Mutating a minibinder against MsrB

The target was bacterial peptide methionine sulfoxide reductase MsrB.

Target sequence: MSKNKVQRTEAEWRERLNARQYNVAREQGTEPPFQNEYWDNKADGIYFCVGCDTPLFDSETKFKSGTGWPSFYQPIEKSFVGVKRDTSYGMVRDETHCNVCGSHLGHVFNDGPRPTGERYCINSASLRFVLRSEYVEWVDENDGIDE

Starting binder: MEEKLKSMEAGLKLSEQALKDILEEIPQLERRYIKAKKEAEAGINPEEKREEAGWAKRHVPNRAIDYPMVKMAYLPLKAEYKKFKAEYDKIKGQ

A model of the two together, with the target as the first chain:
């Protein structure tokens, strides 16, 4: 049995996350379609896990799916995103979650665009977006510290 | 207050259109699957038609899943909107 690298109590999660974020990321809720932060975000940048700040998706892989949630055809690193069969509500879907902290993300489907054919349909409440210009500036400023 | 109301109305309108689009798409995909499968069996560009049939076959059940997913998430927004709208109208005297 695998354990998440980041573990927090539910009280700590509730302190870190707002009500919508907690309901989605920790209770596997689904936020409203077309009324969520990133469904129509066209900005260039990186989407991090809201729970642990692991980089999960790059805007370069984002596409419009017509379902009202942000969709990506590929994660930044496949090992950061886990998949589990979900048979709830009489449906068979593949649930996706952050492999680092266990936060629920959404579902993945096999009807996405090239090059992968995958559609990661992700709740905005599980993500935190950072503009690429701000991310690159942060990395440059911290490069000497890491060395 | 008014900006939140407009945002909820936009989300509802888009959700309702998406539900309509999904319902219209499903029979189109089913027809596409059937046609491509028959053409492949008849030897008409069979490799290409088998790929097209496979694509359509994958999309039908996924669209059938997308519809209840969108609807289940839409209904709580609609209920919240009705409550918020009623409060807004009471404040404005309408």
């Amino acid at each position: 049995m695998s354990k998440n690298k980041v573990q927090r109590t539910e009280a700590e999660w509730r302190e870190r996350l707002n009500a919508r974020q907690y309901n989605v990321a920790r209770e596997q809720g689904t936020e409203p379609p077309f009324q969520n932060e990133y469904w129509d975000n066209k900005a260039d940048g990186i989407y991090f896990c809201v729970g642990c700040d692991t980089p999960l998706f790059d805007s370069e892989t984002k596409f419009k799916s017509g379902t009202g949630w942000p969709s990506f055809y590929q994660p930044i690193e496949k090992s950061f995103v886990g998949v589990k069969r979900d048979t709830s509500y009489g449906m068979v879907r593949d649930e996706t979650h952050c492999n680092v902290c266990g936060s629920h993300l959404g579902h993945v489907f096999n009807d996405g665009p090239r090059p992968t054919g995958e559609r990661y349909c992700i709740n905005s409440a599980s993500l935190r977006f950072v503009l690429r210009s701000e991310y690159v500036e942060w990395v440059d400023e911290n490069d000497g510290i890491d060395e | 207050m008014e900006e939140k109301l407009k945002s909820m109305e936009a989300g509802l309108k888009l959700s309702e259109q998406a539900l309509k689009d999904i319902l219209e798409e499903i029979p189109q995909l089913e027809r596409r699957y059937i046609k491509a499968k028959k053409e492949a069996e008849a030897g008409i560009n069979p490799e290409e038609k088998r790929e097209e049939a496979g694509w359509a076959k994958r999309h039908v059940p996924n669209r059938a899943i997308d519809y209840p997913m969108v609807k289940m998430a839409y209904l709580p927004l609609k209920a919240e909107y009705k409550k918020f709208k009623a409060e807004y109208d009471k404040i404005k005297g309408q």

All structures and binding effects here were computed, not measured.

The first candidate, with binder mutations Leu14 to Met and Asp66 to Leu, was predicted to perform far worse than the starting design. Leu14 had rested against the target's Phe34 and Trp39, while Asp66 had touched its Thr67 and formed a salt bridge with its Arg119. The variant could not be placed reliably, perhaps partly because Arg119 lost a short, acidic partner.

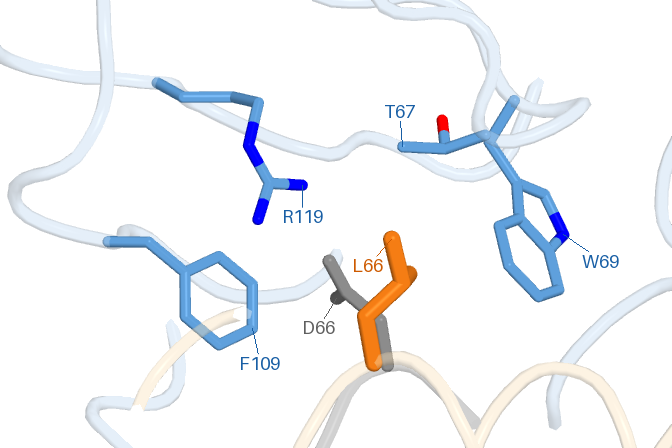
Asp66 to Leu, with the old side chain gray, the new one orange, and target residues Thr67, Trp69, Phe109 and Arg119 blue. In every panel, a dashed line is a polar contact in that particular model; a bond that most other predictions lack is treated as absent in the text.

Modeled next were Ser7 to Gln and Val70 to Phe, which appeared to impair binding severely. Ser7 had only grazed the target, but Val70 had nestled against target Pro33, Thr67 and Trp69. No trustworthy complex emerged; an aromatic ring may have been too bulky for valine's place.

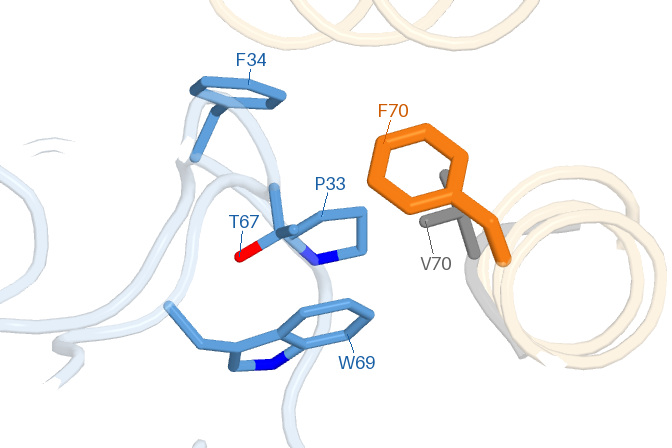
Val70 to Phe beside target Pro33, Phe34, Thr67 and Trp69.

Together, Ala18 to Met and Ile65 to Arg pushed predicted binding sharply downward. Ala18 had met target Phe34, and Ile65 had lain against target Arg93 and Phe109. The new arrangement was uncertain, though crowding near Phe34 or charge repulsion from Arg93 could explain the loss.

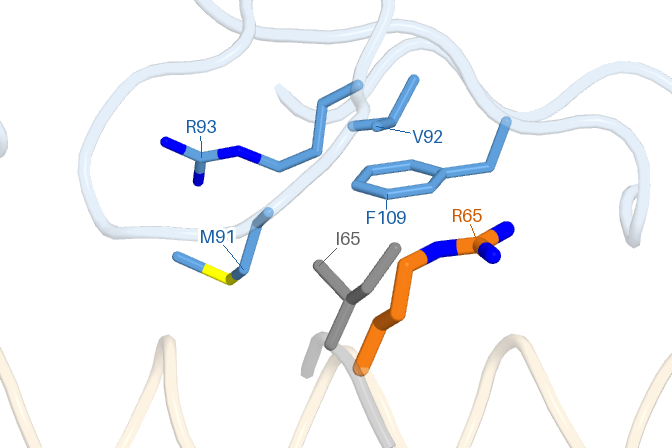
Ile65 to Arg near target Met91, Val92, Arg93 and Phe109.

The binding prediction for Lys4 to Glu with Pro76 to Lys was a large loss. Neither original residue had touched the target consistently. Glu4 gained a hydrogen bond to target Gln35, Lys76 made no lasting contact, and binder Met69 parted from target Phe109. These small changes did not readily explain the drop.

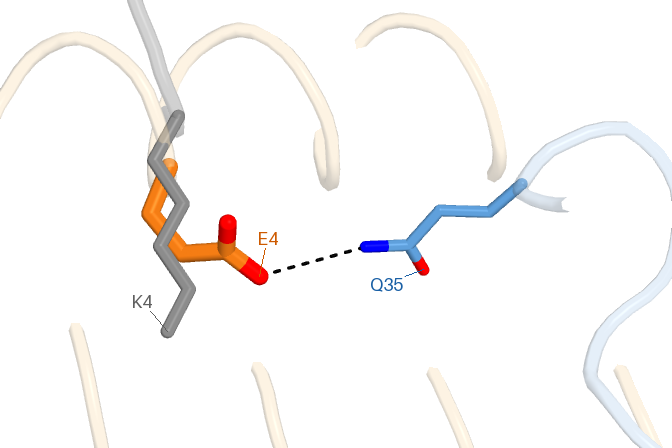
Lys4 to Glu beside target Gln35.

The candidate carrying Met69 to Glu and Met72 to Tyr was predicted to perform worse than the working design, still the original. Position 69 traded packing against target Trp69 and Phe109 for a salt bridge with target Arg93, while position 72 lost target Tyr89 and Met91. The charge pair apparently could not replace that hydrophobic contact.

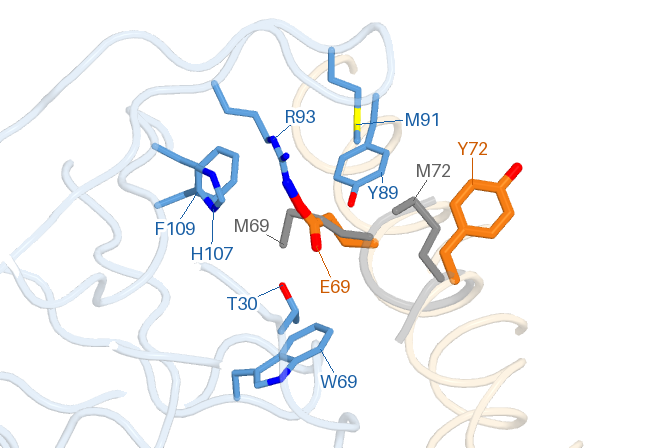
Met69 to Glu and Met72 to Tyr among target Trp69, Tyr89, Met91, Arg93 and Phe109.

When Met8 to Ala and Arg58 to Ser were modeled, binding appeared much weaker. Met8 had merely brushed target Gln35, whereas Arg58 had leaned on target Asn110 and hydrogen-bonded to its backbone. Serine probably lacked the reach, although there was no dependable structure to check.

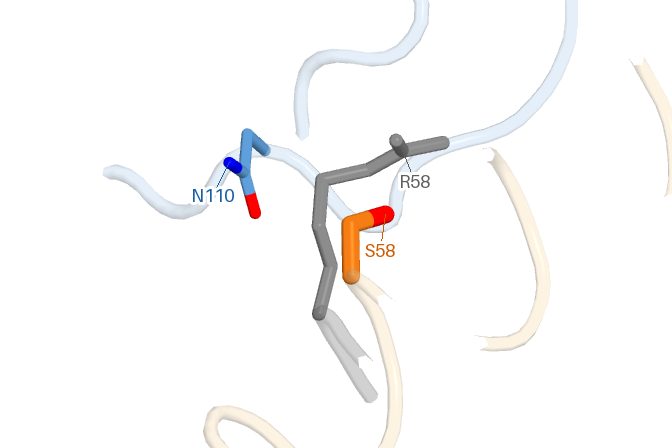
Arg58 to Ser beside target Asn110.

Changing Asn62 to Arg and Arg63 to Asp moved predicted binding downward. Asn62 had touched target Phe109 and hydrogen-bonded to target Asn110 and Asp111. Arg62 instead bonded to the target's Ser65 backbone and paired with Asp111, but approached its positive Arg119. Asp63 shed a similar repulsion without gaining steady contact, and binder Arg58 lost its backbone bond. The original polar network may have fitted better.

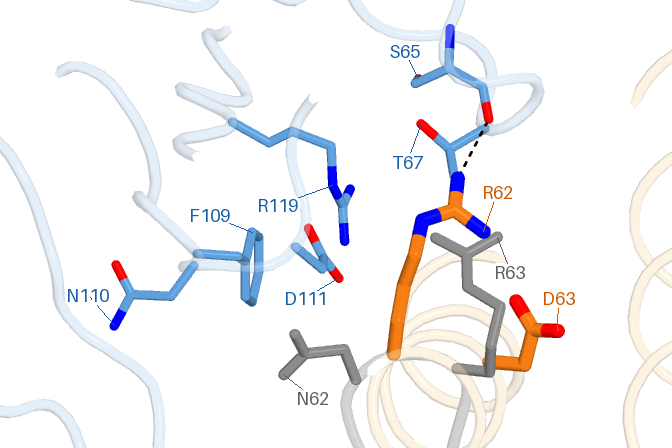
Asn62 to Arg and Arg63 to Asp among target Ser65, Phe109, Asn110, Asp111 and Arg119.

For Ser15 to Met with Asp66 to Ser, the computed binding call was a heavy loss. Ser15 had skimmed target Pro33 and Phe34, and serine at 66 could not keep the salt bridge to target Arg119. With the binder's placement unresolved, either mutation could have been responsible.

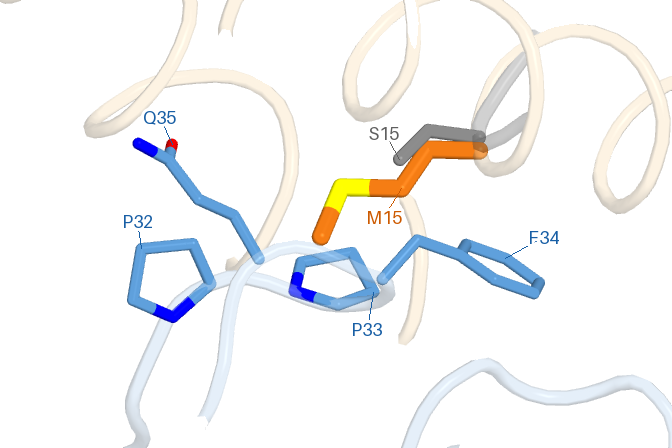
Ser15 to Met, overlaid on the earlier design's pose, near target Pro32, Pro33, Phe34 and Gln35.

With Leu14 to Arg and Asp66 to Gly, the candidate performed far worse in the predictions and had no convincing docked position. Arginine put a charge where leucine had covered target Phe34 and Trp39, while glycine removed the partner of target Arg119 and may have loosened the second helix.

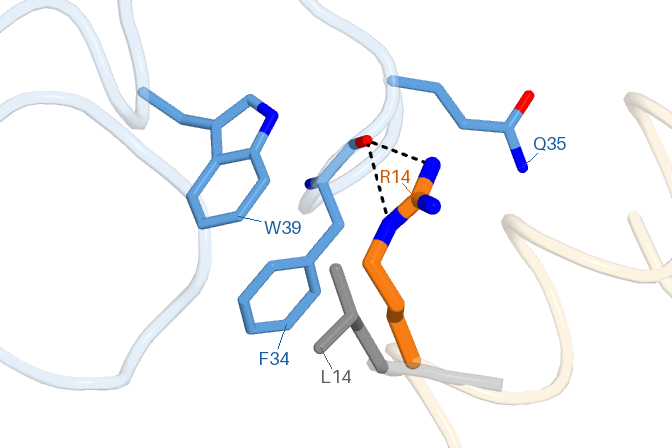
Leu14 to Arg beside target Phe34, Gln35 and Trp39.

Modeling Gly11 to Ala with Pro68 to Thr suggested greatly enhanced binding, and this became the working design. Glycine had hardly reached the target, but Ala11 settled against its Phe34 and Gln35. Thr68 kept proline's contact with target Met91. Binder Ser7, Ser15 and Glu51 engaged target Gln35, Phe34 and Arg114, respectively, and like-charge encounters at binder Arg63 and Asp66 disappeared, though binder His59 lost its bond to the target's Asp111 backbone. Glycine and proline both tend to disrupt helices, so either replacement may also have steadied the binder.

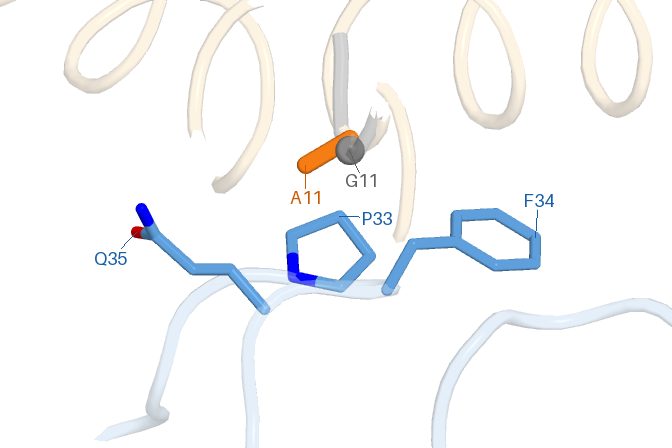
Gly11 to Ala beside target Pro33, Phe34 and Gln35.

Glu51 to Phe and Leu77 to Arg drove predicted binding far below the new working design. Phe51 still touched target Arg114, but without a salt bridge. Arg77 lay against target Pro32, which leucine had only brushed. The missing charge pair was one plausible cause.

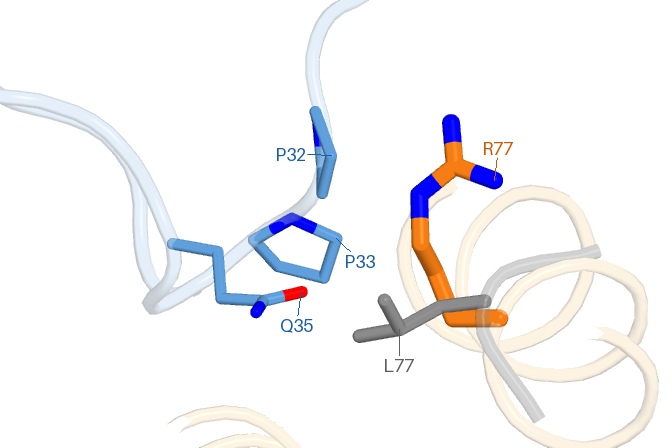
Leu77 to Arg near target Pro32, Pro33 and Gln35.

The predicted result of Arg58 to Leu with Arg63 to Met was a large loss of binding. Leu58 stayed against target Asn110 but could not bond to its backbone, and Met63 gave up arginine's faint contacts. Binder Glu51 lost its bridge to target Arg114, and binder Trp55 left target Asp111, suggesting that these interactions supported one another.

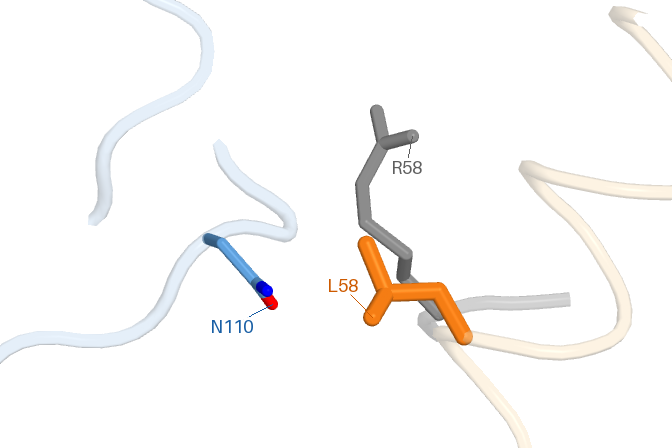
Arg58 to Leu beside target Asn110.

The candidate combining Leu14 to Met and Arg58 to Ser was computed to perform far worse than the working design. Met14 preserved contact with target Phe34 and Trp39, whereas Ser58 let go of target Asn110, and the binder's Glu51 and Trp55 interactions vanished again. That pointed toward position 58 without isolating it.

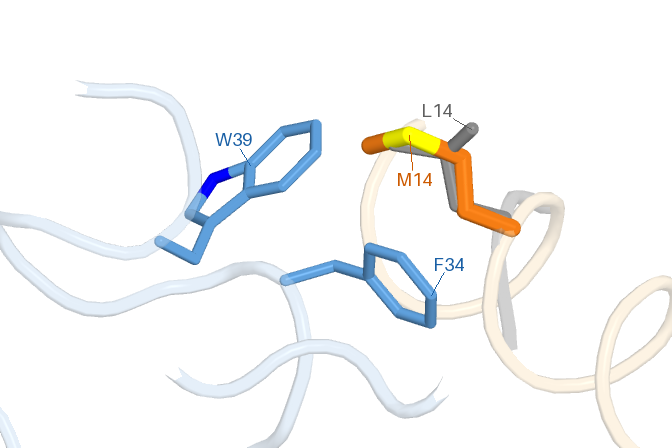
Leu14 to Met beside target Phe34 and Trp39.

Modeled together, His59 to Asn and Ala73 to Met appeared to impair binding. Asn59 lost histidine's hydrogen bond to target Asp111. Met73 kept target Pro33 and Trp69 and also reached target Thr30, Glu31 and Pro32, but binder Met69 lost target Arg93 and Phe109. The extra bulk may have displaced neighboring packing.

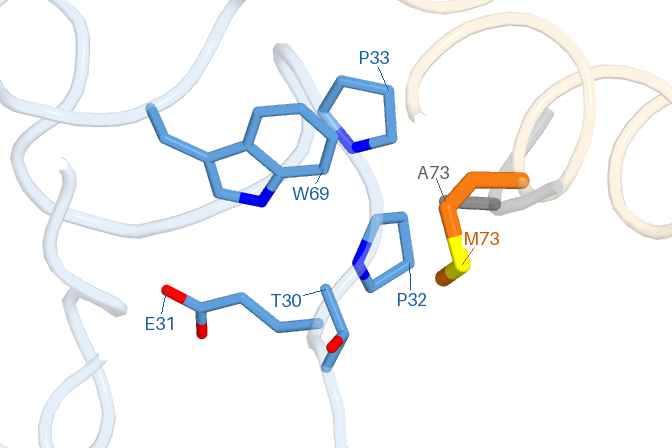
Ala73 to Met among target Thr30, Glu31, Pro32, Pro33 and Trp69.

His59 to Arg and Leu77 to Phe pushed predicted binding upward, and both joined the working design. Arg59 formed a salt bridge with target Asp111 where histidine had made a hydrogen bond, and Phe77 rested against target Pro32 and Gln35, which leucine had scarcely reached. These gains apparently outweighed Arg59's proximity to target Arg119 and binder Ser15's lost packing against target Phe34.

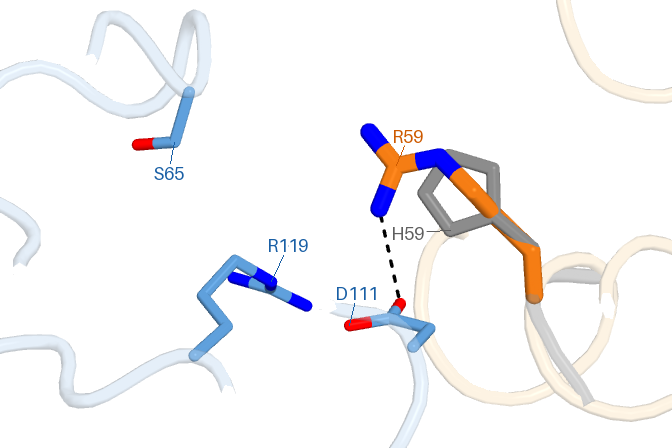
His59 to Arg near target Ser65, Asp111 and Arg119.

The computed binding call for Ser15 to Phe with Asp66 to Glu was a steep loss. Phe15 gained fuller contact with target Pro33 and Phe34, but binder Ala11 lost Phe34. Glu66 kept the bridge to target Arg119 while nearing the target's negative Asp111, and binder Asn62 lost its packing against target Phe109 and bond to target Asn110. Either larger side chain may have disturbed its neighbors.

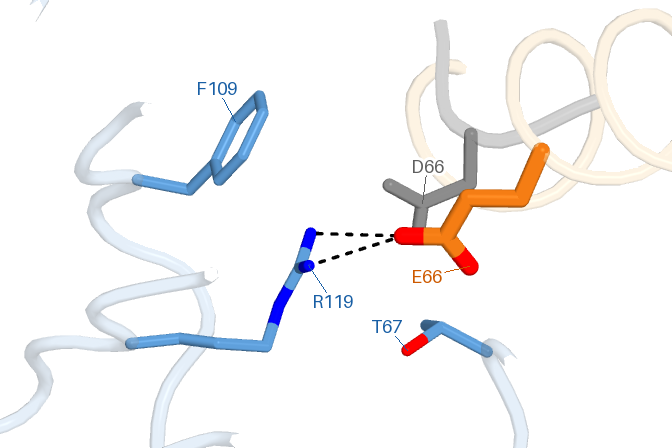
Asp66 to Glu beside target Thr67, Phe109 and Arg119.

The best design carried Gly11 to Ala, His59 to Arg, Pro68 to Thr and Leu77 to Phe. Its interface was modeled confidently, and its predicted binding was far better than the starting design's.

Final binder: MEEKLKSMEAALKLSEQALKDILEEIPQLERRYIKAKKEAEAGINPEEKREEAGWAKRRVPNRAIDYTMVKMAYLPFKAEYKKFKAEYDKIKGQ

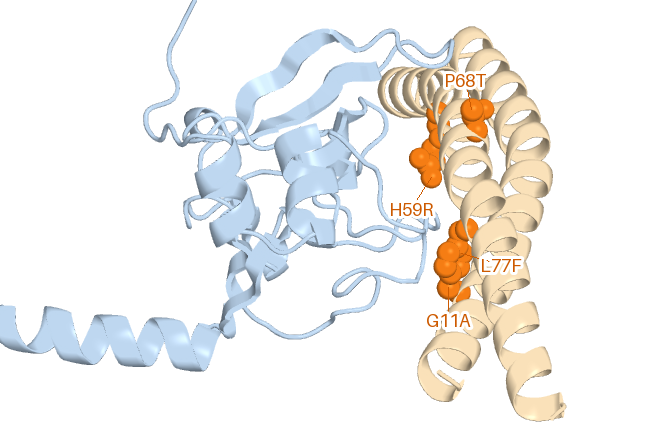
The final complex, with the target pale blue, the binder pale orange, and side chains that differ from the start as orange spheres.

Because mutations came in pairs, lessons about single positions remain inferences. Against the target's aromatic and proline-rich surface, the predictions favored nonpolar binder residues of the appropriate size: alanine at 11, 18 and 73, leucine at 14, valine at 70 and phenylalanine at 77. They also favored hydrophobic Ile65, Met69 and Met72 over the target patch formed by Tyr89, Met91, Arg93 and Phe109.

On the polar side, they favored binder Arg58 and Asn62 hydrogen-bonding to target Asn110, with binder Glu51, Arg59 and the short Asp66 pairing with target Arg114, Asp111 and Arg119, respectively. They argued against enlarging snugly fitted residues, trading hydrophobic packing for charge, replacing Arg58 or Asp66, and leaving glycine at 11 and proline at 68 together in the binder's helices.